User: The target is a bacterial plasmid stabilization system protein.

Target sequence: MTNLNENINYTVVISIDAGEFFESASATLQKKLNRCFERLKINPRNHPNIKSLKGELSGYYRYRVGDYRVIYEINDDLKLVTIIFIAYRSKVYE

Starting minibinder sequence: MPRERDRPRIILDDPPSPGEPTITVPVTIRDPRTPRPPVPVLITFPAMREGQTRRATVTIDGRVFRVTFRLTLGFIYVGIERIR

Modelled complex:
């Protein structure tokens, strides 16, 4: 039996706003976003698509998915990643 | 350490029956009306099947939040709204 949780370090929960975006996305984009969420369960900080944000979004992270950005926060005490919103790249200054 | 009054109070719309499978979901409650630190909360409710919704009312120091969970495509969606 394969233990699918052996590399998972975080719980990923998705805000209603981000969830509505996800549900309205194309099947192709949904697959890409799902891969993002699964990656964040493993390591929400160390990936080429991840950057720590500055300015007004200081304290948040973004994961790049094509032309979109997945904005999230991390609570290490809870081992929790919260997906805050998903937006087109021009709405997210890096 | 939190005082009794500061400890979150959690009331579920659909609490689990004895012996019913449950899931515990961590959430961070961020108050949009005050610059207080976010409050981590663990909420335990009956295990969800795809498409099911669970709701809780969380009171923190007199402030009342409505928390909604929904399981969709293997992920738990969470919505938090301050209602009082």
């Amino acid at each position: 039996m394969t233990n699918l949780n052996e590399n998972i370090n975080y719980t990923v929960v998705i805000s209603i706003d981000a969830g509505e975006f996800f549900e309205s996305a194309s099947a192709t984009l949904q697959k890409k976003l799902n891969r993002c969420f699964e990656r964040l369960k493993i390591n929400p900080r160390n990936h080429p698509n991840i950057k720590s944000l500055k300015g007004e979004l200081s304290g948040y992270y973004r994961y790049r998915v094509g032309d979109y950005r997945v904005i999230y926060e991390i609570n290490d005490d809870l081992k929790l990643v919260t997906i805050i919103f998903i937006a087109y790249r021009s709405k997210v200054y890096e | 350490m939190p005082r009794e009054r500061d400890r979150p109070r959690i009331i579920l719309d659909d609490p689990p029956s004895p012996g019913e499978p449950t899931i515990t979901v961590p959430v961070t409650i961020r108050d949009p009306r005050t610059p207080r630190p976010p409050v981590p909360v663990l909420i335990t409710f009956p295990a969800m099947r795809e498409g099911q919704t669970r709701r809780a009312t969380v009171t923190i120091d007199g402030r009342v939040f409505r928390v909604t969970f929904r399981l969709t495509l293997g992920f738990i969606y969470v919505g938090i709204e301050r209602i009082r």

All structures and effects on binding here are computed predictions, not measurements.

The first trial is T28H. Binder T28, on strand 2, only grazes target N75, L78 and L80. How would you describe the impact on binding?

Expert: Strongly negative, by prediction. The variant has no reliable placement on the target, so contacts cannot explain the loss. Histidine's polar ring may fit poorly beside the target's leucines.

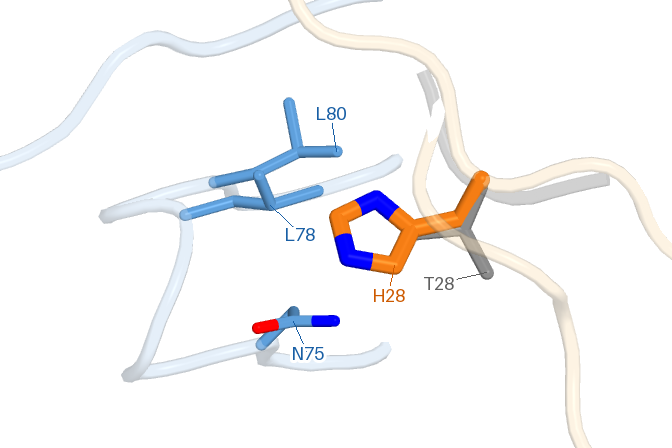
T28H overlaid on the earlier pose near target N75, L78 and L80, with the old side chain gray, the new one orange and target residues blue. Each close-up shows one of several predicted models, with close polar atoms joined by dashes; a bond that most other predictions lack is treated as absent in the text.

User: Binder R30, in a loop, forms a salt bridge with target E73. Is R30N likely to be harmful to binding?

Expert: Yes, it is predicted to be very harmful. No dependable complex emerges, perhaps because the short, neutral asparagine cannot replace that charge pairing.

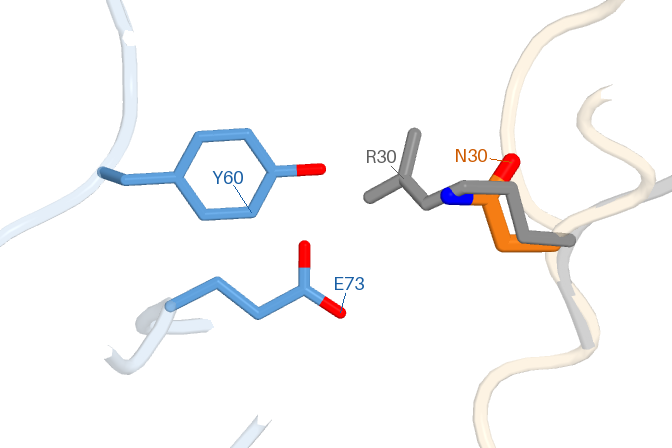
R30N overlaid on the earlier pose near target Y60 and E73.

User: On binder strand 5, R70 makes a salt bridge with target E23. On strand 6, F75 rests against target V12, I14, F37, E38 and K41. Does R70P/F75M strengthen or weaken the complex?

Expert: It greatly weakens the predicted complex, and the binder's position becomes uncertain. Proline removes a charge and can distort a strand, while methionine gives up an aromatic face. Either could be responsible.

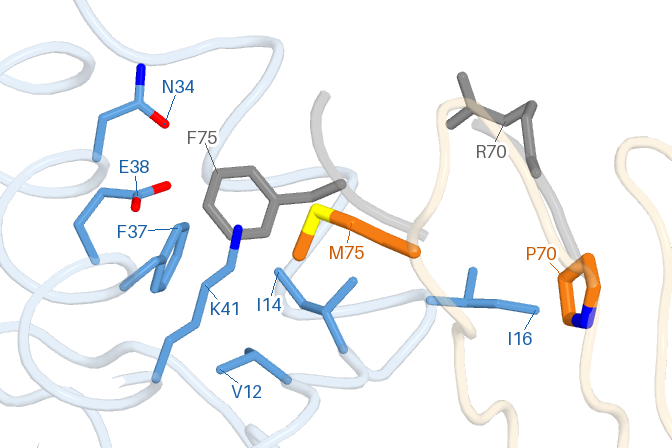
R70P/F75M, with target residues including I14, F37 and K41.

User: Binder P40, on strand 3, touches target L78, while binder loop residue D61 has no lasting target contact. Statement: P40A/D61R would impair recognition of the target. True?

Expert: Not true; predicted recognition stays about steady. Binder A40 still meets target L78, and R61 makes no consistent contact, so the interface seems little disturbed. With no gain, the starting design remains the current lead.

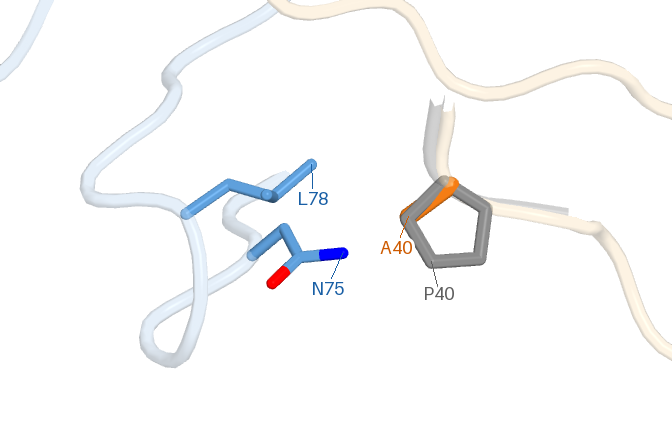
P40A beside target N75 and L78.

User: On binder strand 2, P26 nestles against target T11, L78 and L80, and V27 brushes the same leucines. Can P26W/V27W be regarded as beneficial for engagement of the target?

Expert: No, it is predicted to be severely detrimental, with no convincing bound arrangement. Adjacent tryptophans may be too bulky here, though their separate effects are unknown.

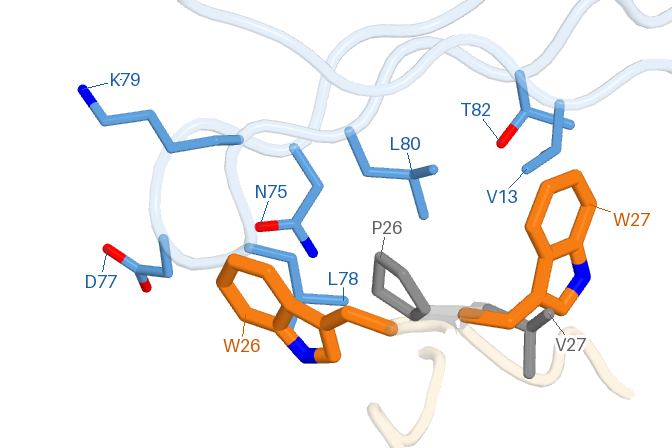
P26W/V27W overlaid on the earlier pose near target V13, L78 and L80.

User: On binder strand 6, Y77 lies against target I14, G19 and E23. Its neighbor V78 touches target V13 and forms backbone hydrogen bonds with target I14 and I16. Imagine a version differing only by Y77N/V78L. How would its affinity compare?

Expert: Its predicted affinity is far lower than the current lead's, and its docking is unresolved. Asparagine offers less nonpolar surface than tyrosine, and leucine favors strands less than valine does. Both could contribute.

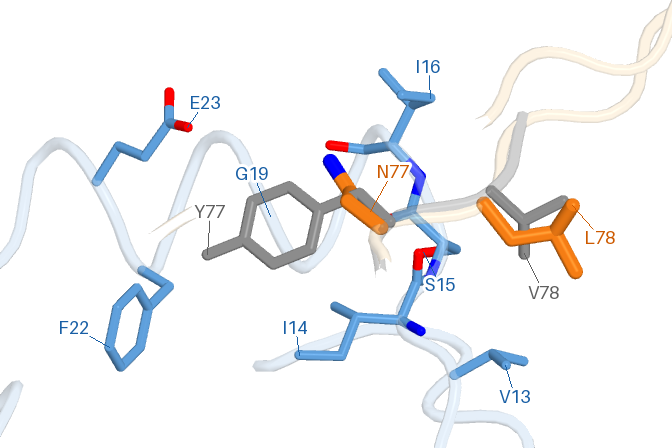
Y77N/V78L overlaid on the earlier pose near target V13, I14, G19 and E23.

User: Y77K changes only that binder tyrosine beside target I14, G19 and E23. How would you describe its impact on binding?

Expert: Strongly negative, according to the prediction, which settles on no clear binding mode. Lysine could in principle pair with target E23, but nonpolar cover for target I14 and G19 probably matters more.

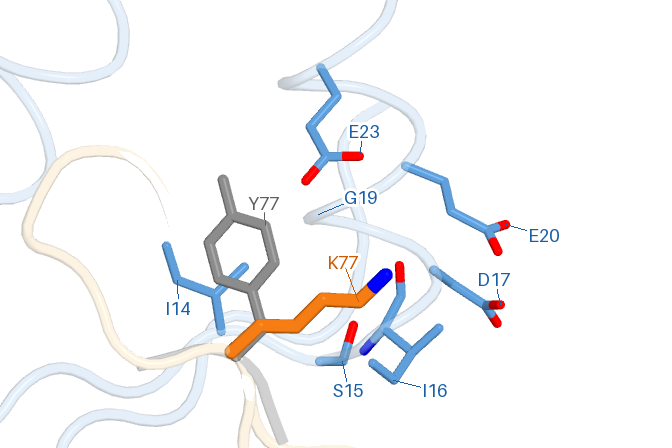
Y77K overlaid on the earlier pose near target I14, G19 and E23.

User: Binder I76, on strand 6, shares a backbone hydrogen bond with target I14. Is I76R likely to be harmful?

Expert: Yes, a large loss of binding is expected, and the binder cannot be placed reliably. Arginine has the same backbone groups, so the side chain is the likely cause. A beta-branched isoleucine may help hold the strand in shape for pairing.

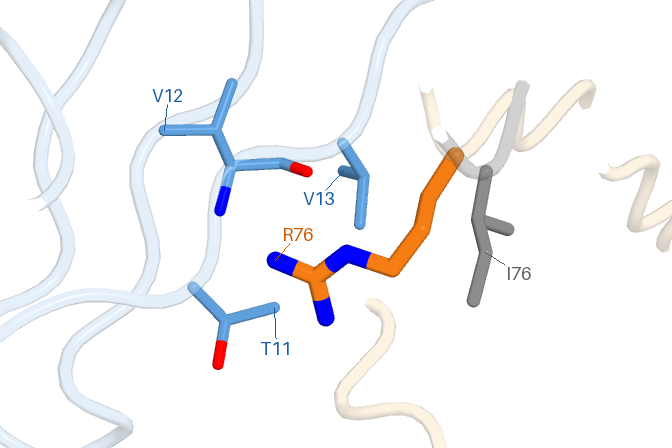
I76R overlaid on the earlier pose near target T11, V12 and V13.

User: T28L replaces the binder threonine that grazes target N75, L78 and L80. Does it strengthen or weaken the complex?

Expert: It greatly strengthens the predicted complex, and this variant becomes the current lead. Binder L28 sits against target L78, suggesting that an aliphatic side chain suits this spot better than threonine or histidine.

Contacts shift elsewhere too. Binder L73 reaches target E23, and binder Y77 hydrogen-bonds to the backbone of target G19. Binder F75 gains target F22 while leaving V12 and K41. The benefit may therefore extend beyond the edited site.

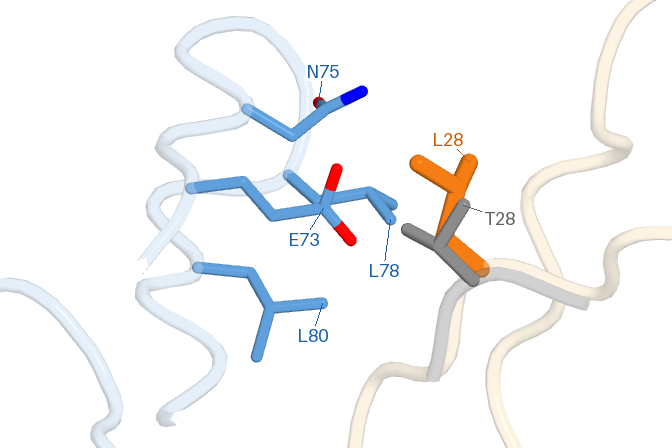
T28L among target E73, N75, L78 and L80.

User: Binder L28 now rests on target L78. Statement: L28D would impair recognition. True?

Expert: True, predicted recognition is badly impaired. Binder D28 touches and hydrogen-bonds to target N75, but brings its negative charge close to target E73. The distant contacts gained with leucine also disappear. Repulsion and lost nonpolar packing probably outweigh the new bond.

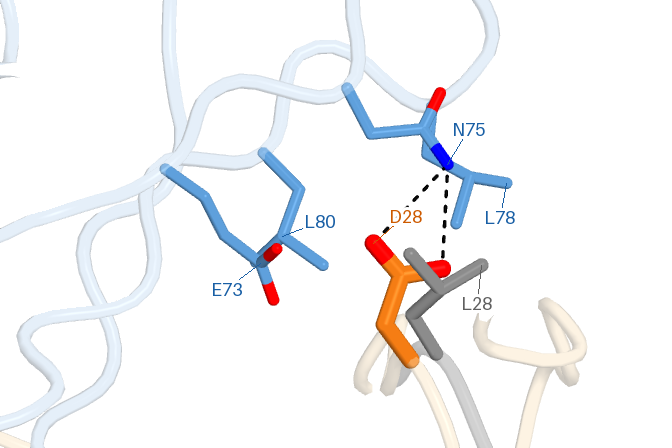
L28D among target E73, N75, L78 and L80.

User: In the current lead, binder F75 contacts target I14, F22, N34 and F37, and binder I76 pairs with the backbone of target I14. Can F75D/I76F be regarded as beneficial for engagement?

Expert: No, it is computed to be highly detrimental. Binder F76 keeps the backbone bond. Binder D75 still touches target I14 and forms a salt bridge with target K41, but lies near the like-charged target E38. Elsewhere, binder L28 gains target E73, binder T72 and L73 leave target E23, and binder Y77 loses its bond to target G19. A carboxylate seems a poor substitute for a ring in this partly aromatic pocket, although I76F may share the blame.

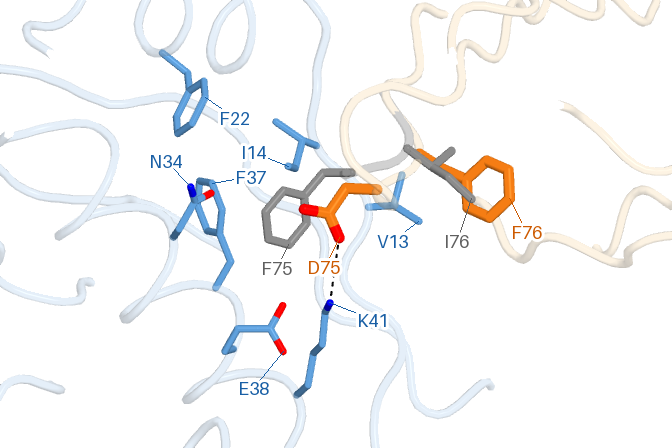
F75D/I76F with target I14, F22, F37, E38 and K41.

User: Binder P26 fits against target T11, L78 and L80. Imagine a version differing from the current lead only by P26Y. How would its affinity compare?

Expert: Far lower, as modelled, with no trustworthy bound structure. Together with P26W/V27W, this suggests that the site suits a compact proline better than a large aromatic ring.

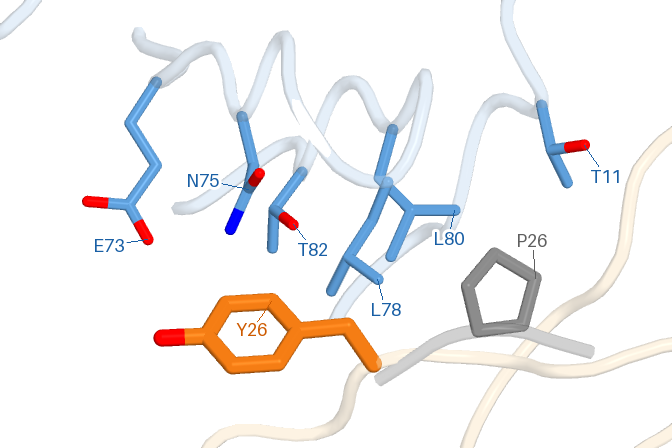
P26Y near target T11, L78 and L80.

User: Binder T72, on strand 5, leans on target E23. How would you describe the impact of T72S on binding?

Expert: Positive, by prediction, so T72S joins T28L in the current lead. Binder S72 hydrogen-bonds to target E23. Binder F75 regains target K41, while binder Y77 loses its bond to the backbone of target G19. Dropping the methyl group may let the hydroxyl turn toward the carboxylate.

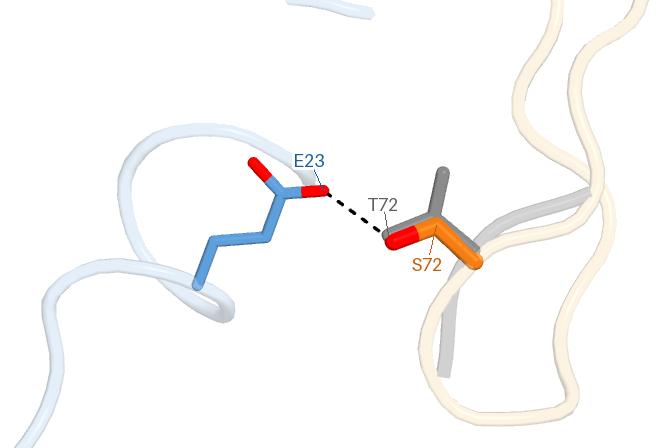
T72S beside target E23.

User: Binder L73, in a loop, lies across target F22 and E23. Is L73Q likely to be harmful to binding?

Expert: Yes, very harmful in the prediction. Binder Q73 only skims target F22 and Q30. Binder F75 also loses target F22, and binder Y77 loses a hydrogen bond to target E23. A polar amide probably covers the target's aromatic ring less well than leucine does.

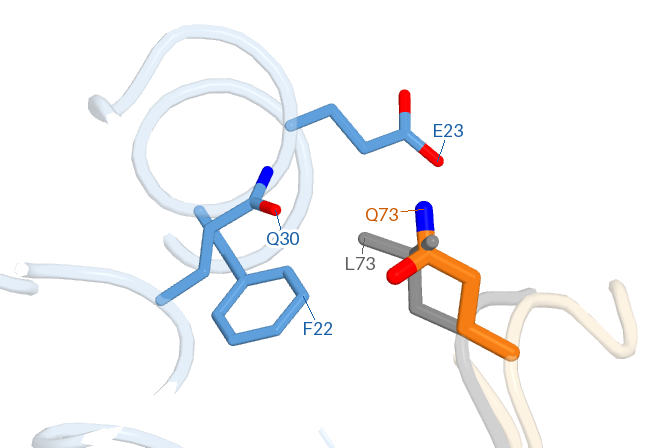
L73Q near target F22, E23 and Q30.

User: Binder F75 now sits among target I14, F22, N34, F37, E38 and K41. Does F75K strengthen or weaken the complex?

Expert: It weakens the modelled complex. Binder K75 retains target I14, F22 and F37 and hydrogen-bonds to target N34. However, binder L73 comes away from target F22 and E23, and binder Y77 loses its bond to that glutamate. Lysine's carbon chain seems to replace the ring only in part.

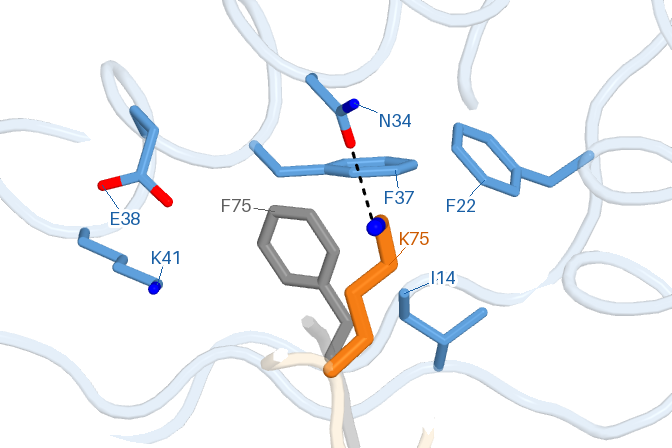
F75K among target I14, F22, N34 and F37.

User: Return to binder L73, against target F22 and E23. Statement: L73R would impair recognition. True?

Expert: True, a severe impairment is predicted. Binder R73 forms a salt bridge with target E23 and a hydrogen bond to target Q30, while binder F75 loses target E38. These polar links apparently cannot make up for leucine's packing against target F22.

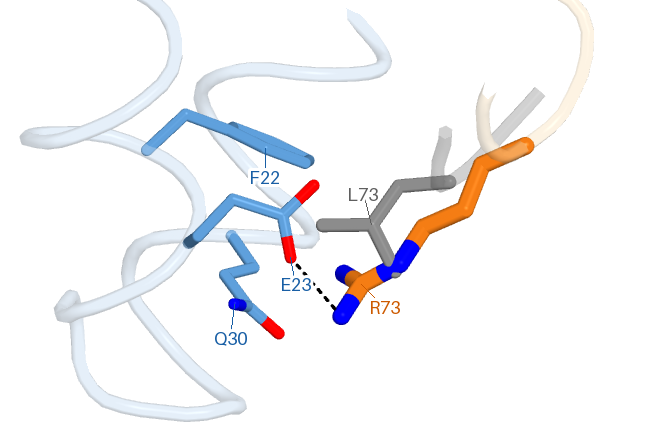
L73R near target F22, E23 and Q30.

User: Binder I76 pairs with target I14 through the backbone. Can I76F alone be regarded as beneficial for engagement?

Expert: No, it is expected to be detrimental. The backbone bond survives, but binder L42 takes over from L28 against target L78, and binder F75 loses target N34 and E38. The larger ring may shift how the binder sits. As with I76R, a compact, beta-branched residue seems preferable.

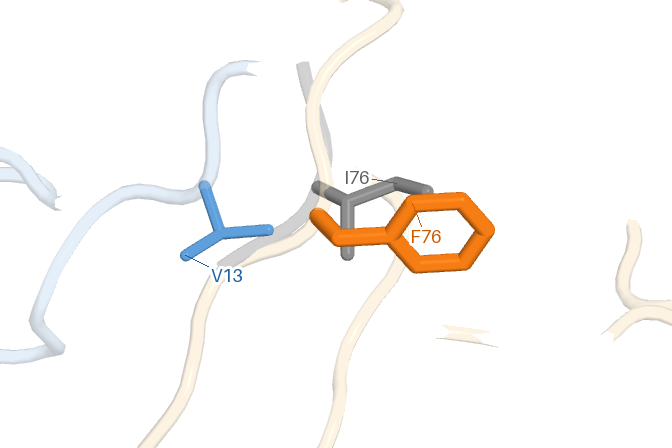
I76F beside target V13.

User: Imagine a version differing only by L73N, at the binder leucine that covers target F22 and E23. How would its affinity compare?

Expert: Its computed affinity is far below the current lead's. Binder N73 hardly reaches target F22. Binder F75 loses target F22 and E38, and binder Y77 no longer rests on target E23. With the glutamine and arginine results, this points to a need for nonpolar bulk here.

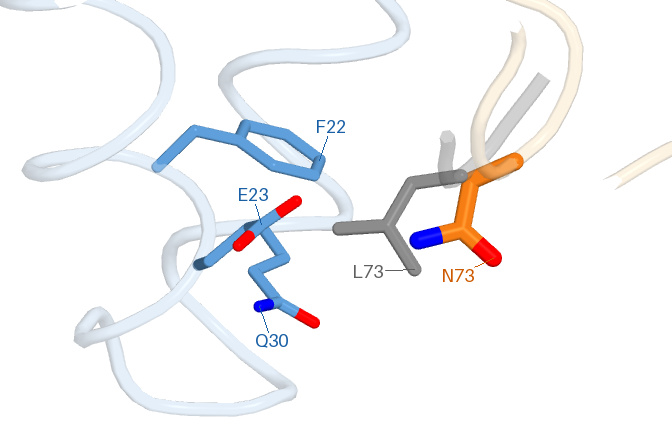
L73N near target F22, E23 and Q30.

User: Binder F75 contacts target I14, F22, N34, F37, E38 and K41. Binder Y77 touches target I14, G19 and E23, and hydrogen-bonds to that glutamate. How would you describe the impact of F75W/Y77I on binding?

Expert: Positive, in the prediction, and both edits enter the current lead. Binder W75 adds target V12, keeps packing against I14, F22, F37, E38 and K41, and hydrogen-bonds to target N34. Binder I77 gives up target E23 and lies against target I14, I16 and G19.

Tryptophan plausibly fills the pocket more fully while supplying a hydrogen bond donor. Isoleucine offers nonpolar surface without the amide of asparagine or the charge of lysine. Neither edit appears alone, so the credit cannot be divided.

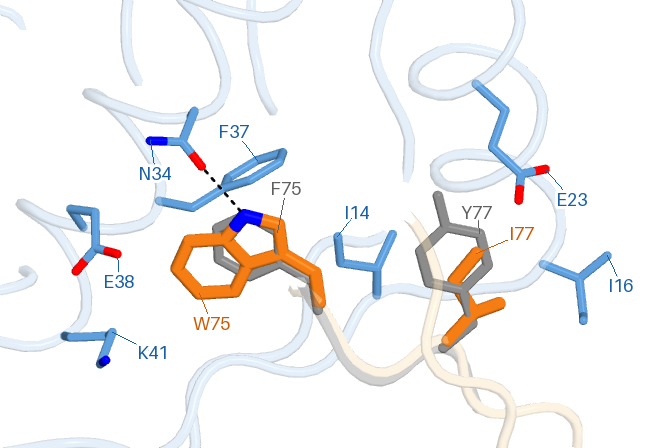
F75W/Y77I with target I14, I16, E23, N34 and F37.

User: Which design ranks best overall?

Expert: The one carrying T28L/T72S/F75W/Y77I. Its predicted binding is far better than the starting design's, and its interface is modelled with confidence.

Its sequence: MPRERDRPRIILDDPPSPGEPTITVPVLIRDPRTPRPPVPVLITFPAMREGQTRRATVTIDGRVFRVTFRLSLGWIIVGIERIR

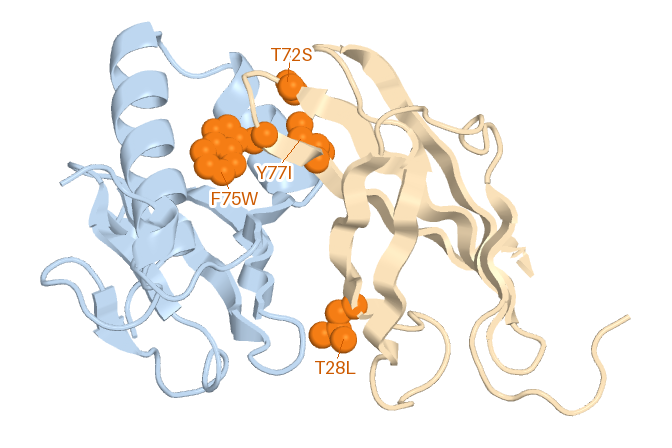
The whole complex, with the target pale blue, the binder pale orange and the side chains of T28L/T72S/F75W/Y77I as orange spheres.

User: What does this target want from a binder?

Expert: The predictions favor a binder strand that pairs with the backbone of target I14 through binder I76 and V78. Isoleucine is preferred to arginine or phenylalanine at binder position 76. Position 75 favors a large aromatic residue in the pocket lined by target I14, F22 and F37, and position 77 favors nonpolar surface over target I14 and G19. Tryptophan with isoleucine is the best pairing tried.

Nonpolar contacts flank that strand: binder L73 on target F22, and binder P26 and L28 around target L78. Binder position 40 appears to accept either proline or alanine. The favored polar contacts address the target's glutamates, with binder R30 meeting target E73, and binder R70 and S72 meeting target E23, though R70 is never changed alone.

On the binder, the predictions argue against large rings at 26, histidine or aspartate at 28, losing the charge at 30, polar residues at 73, and charged residues at 75 or 77. In these variants, a new salt bridge or hydrogen bond does not appear to repay the loss of well-fitted hydrophobic packing.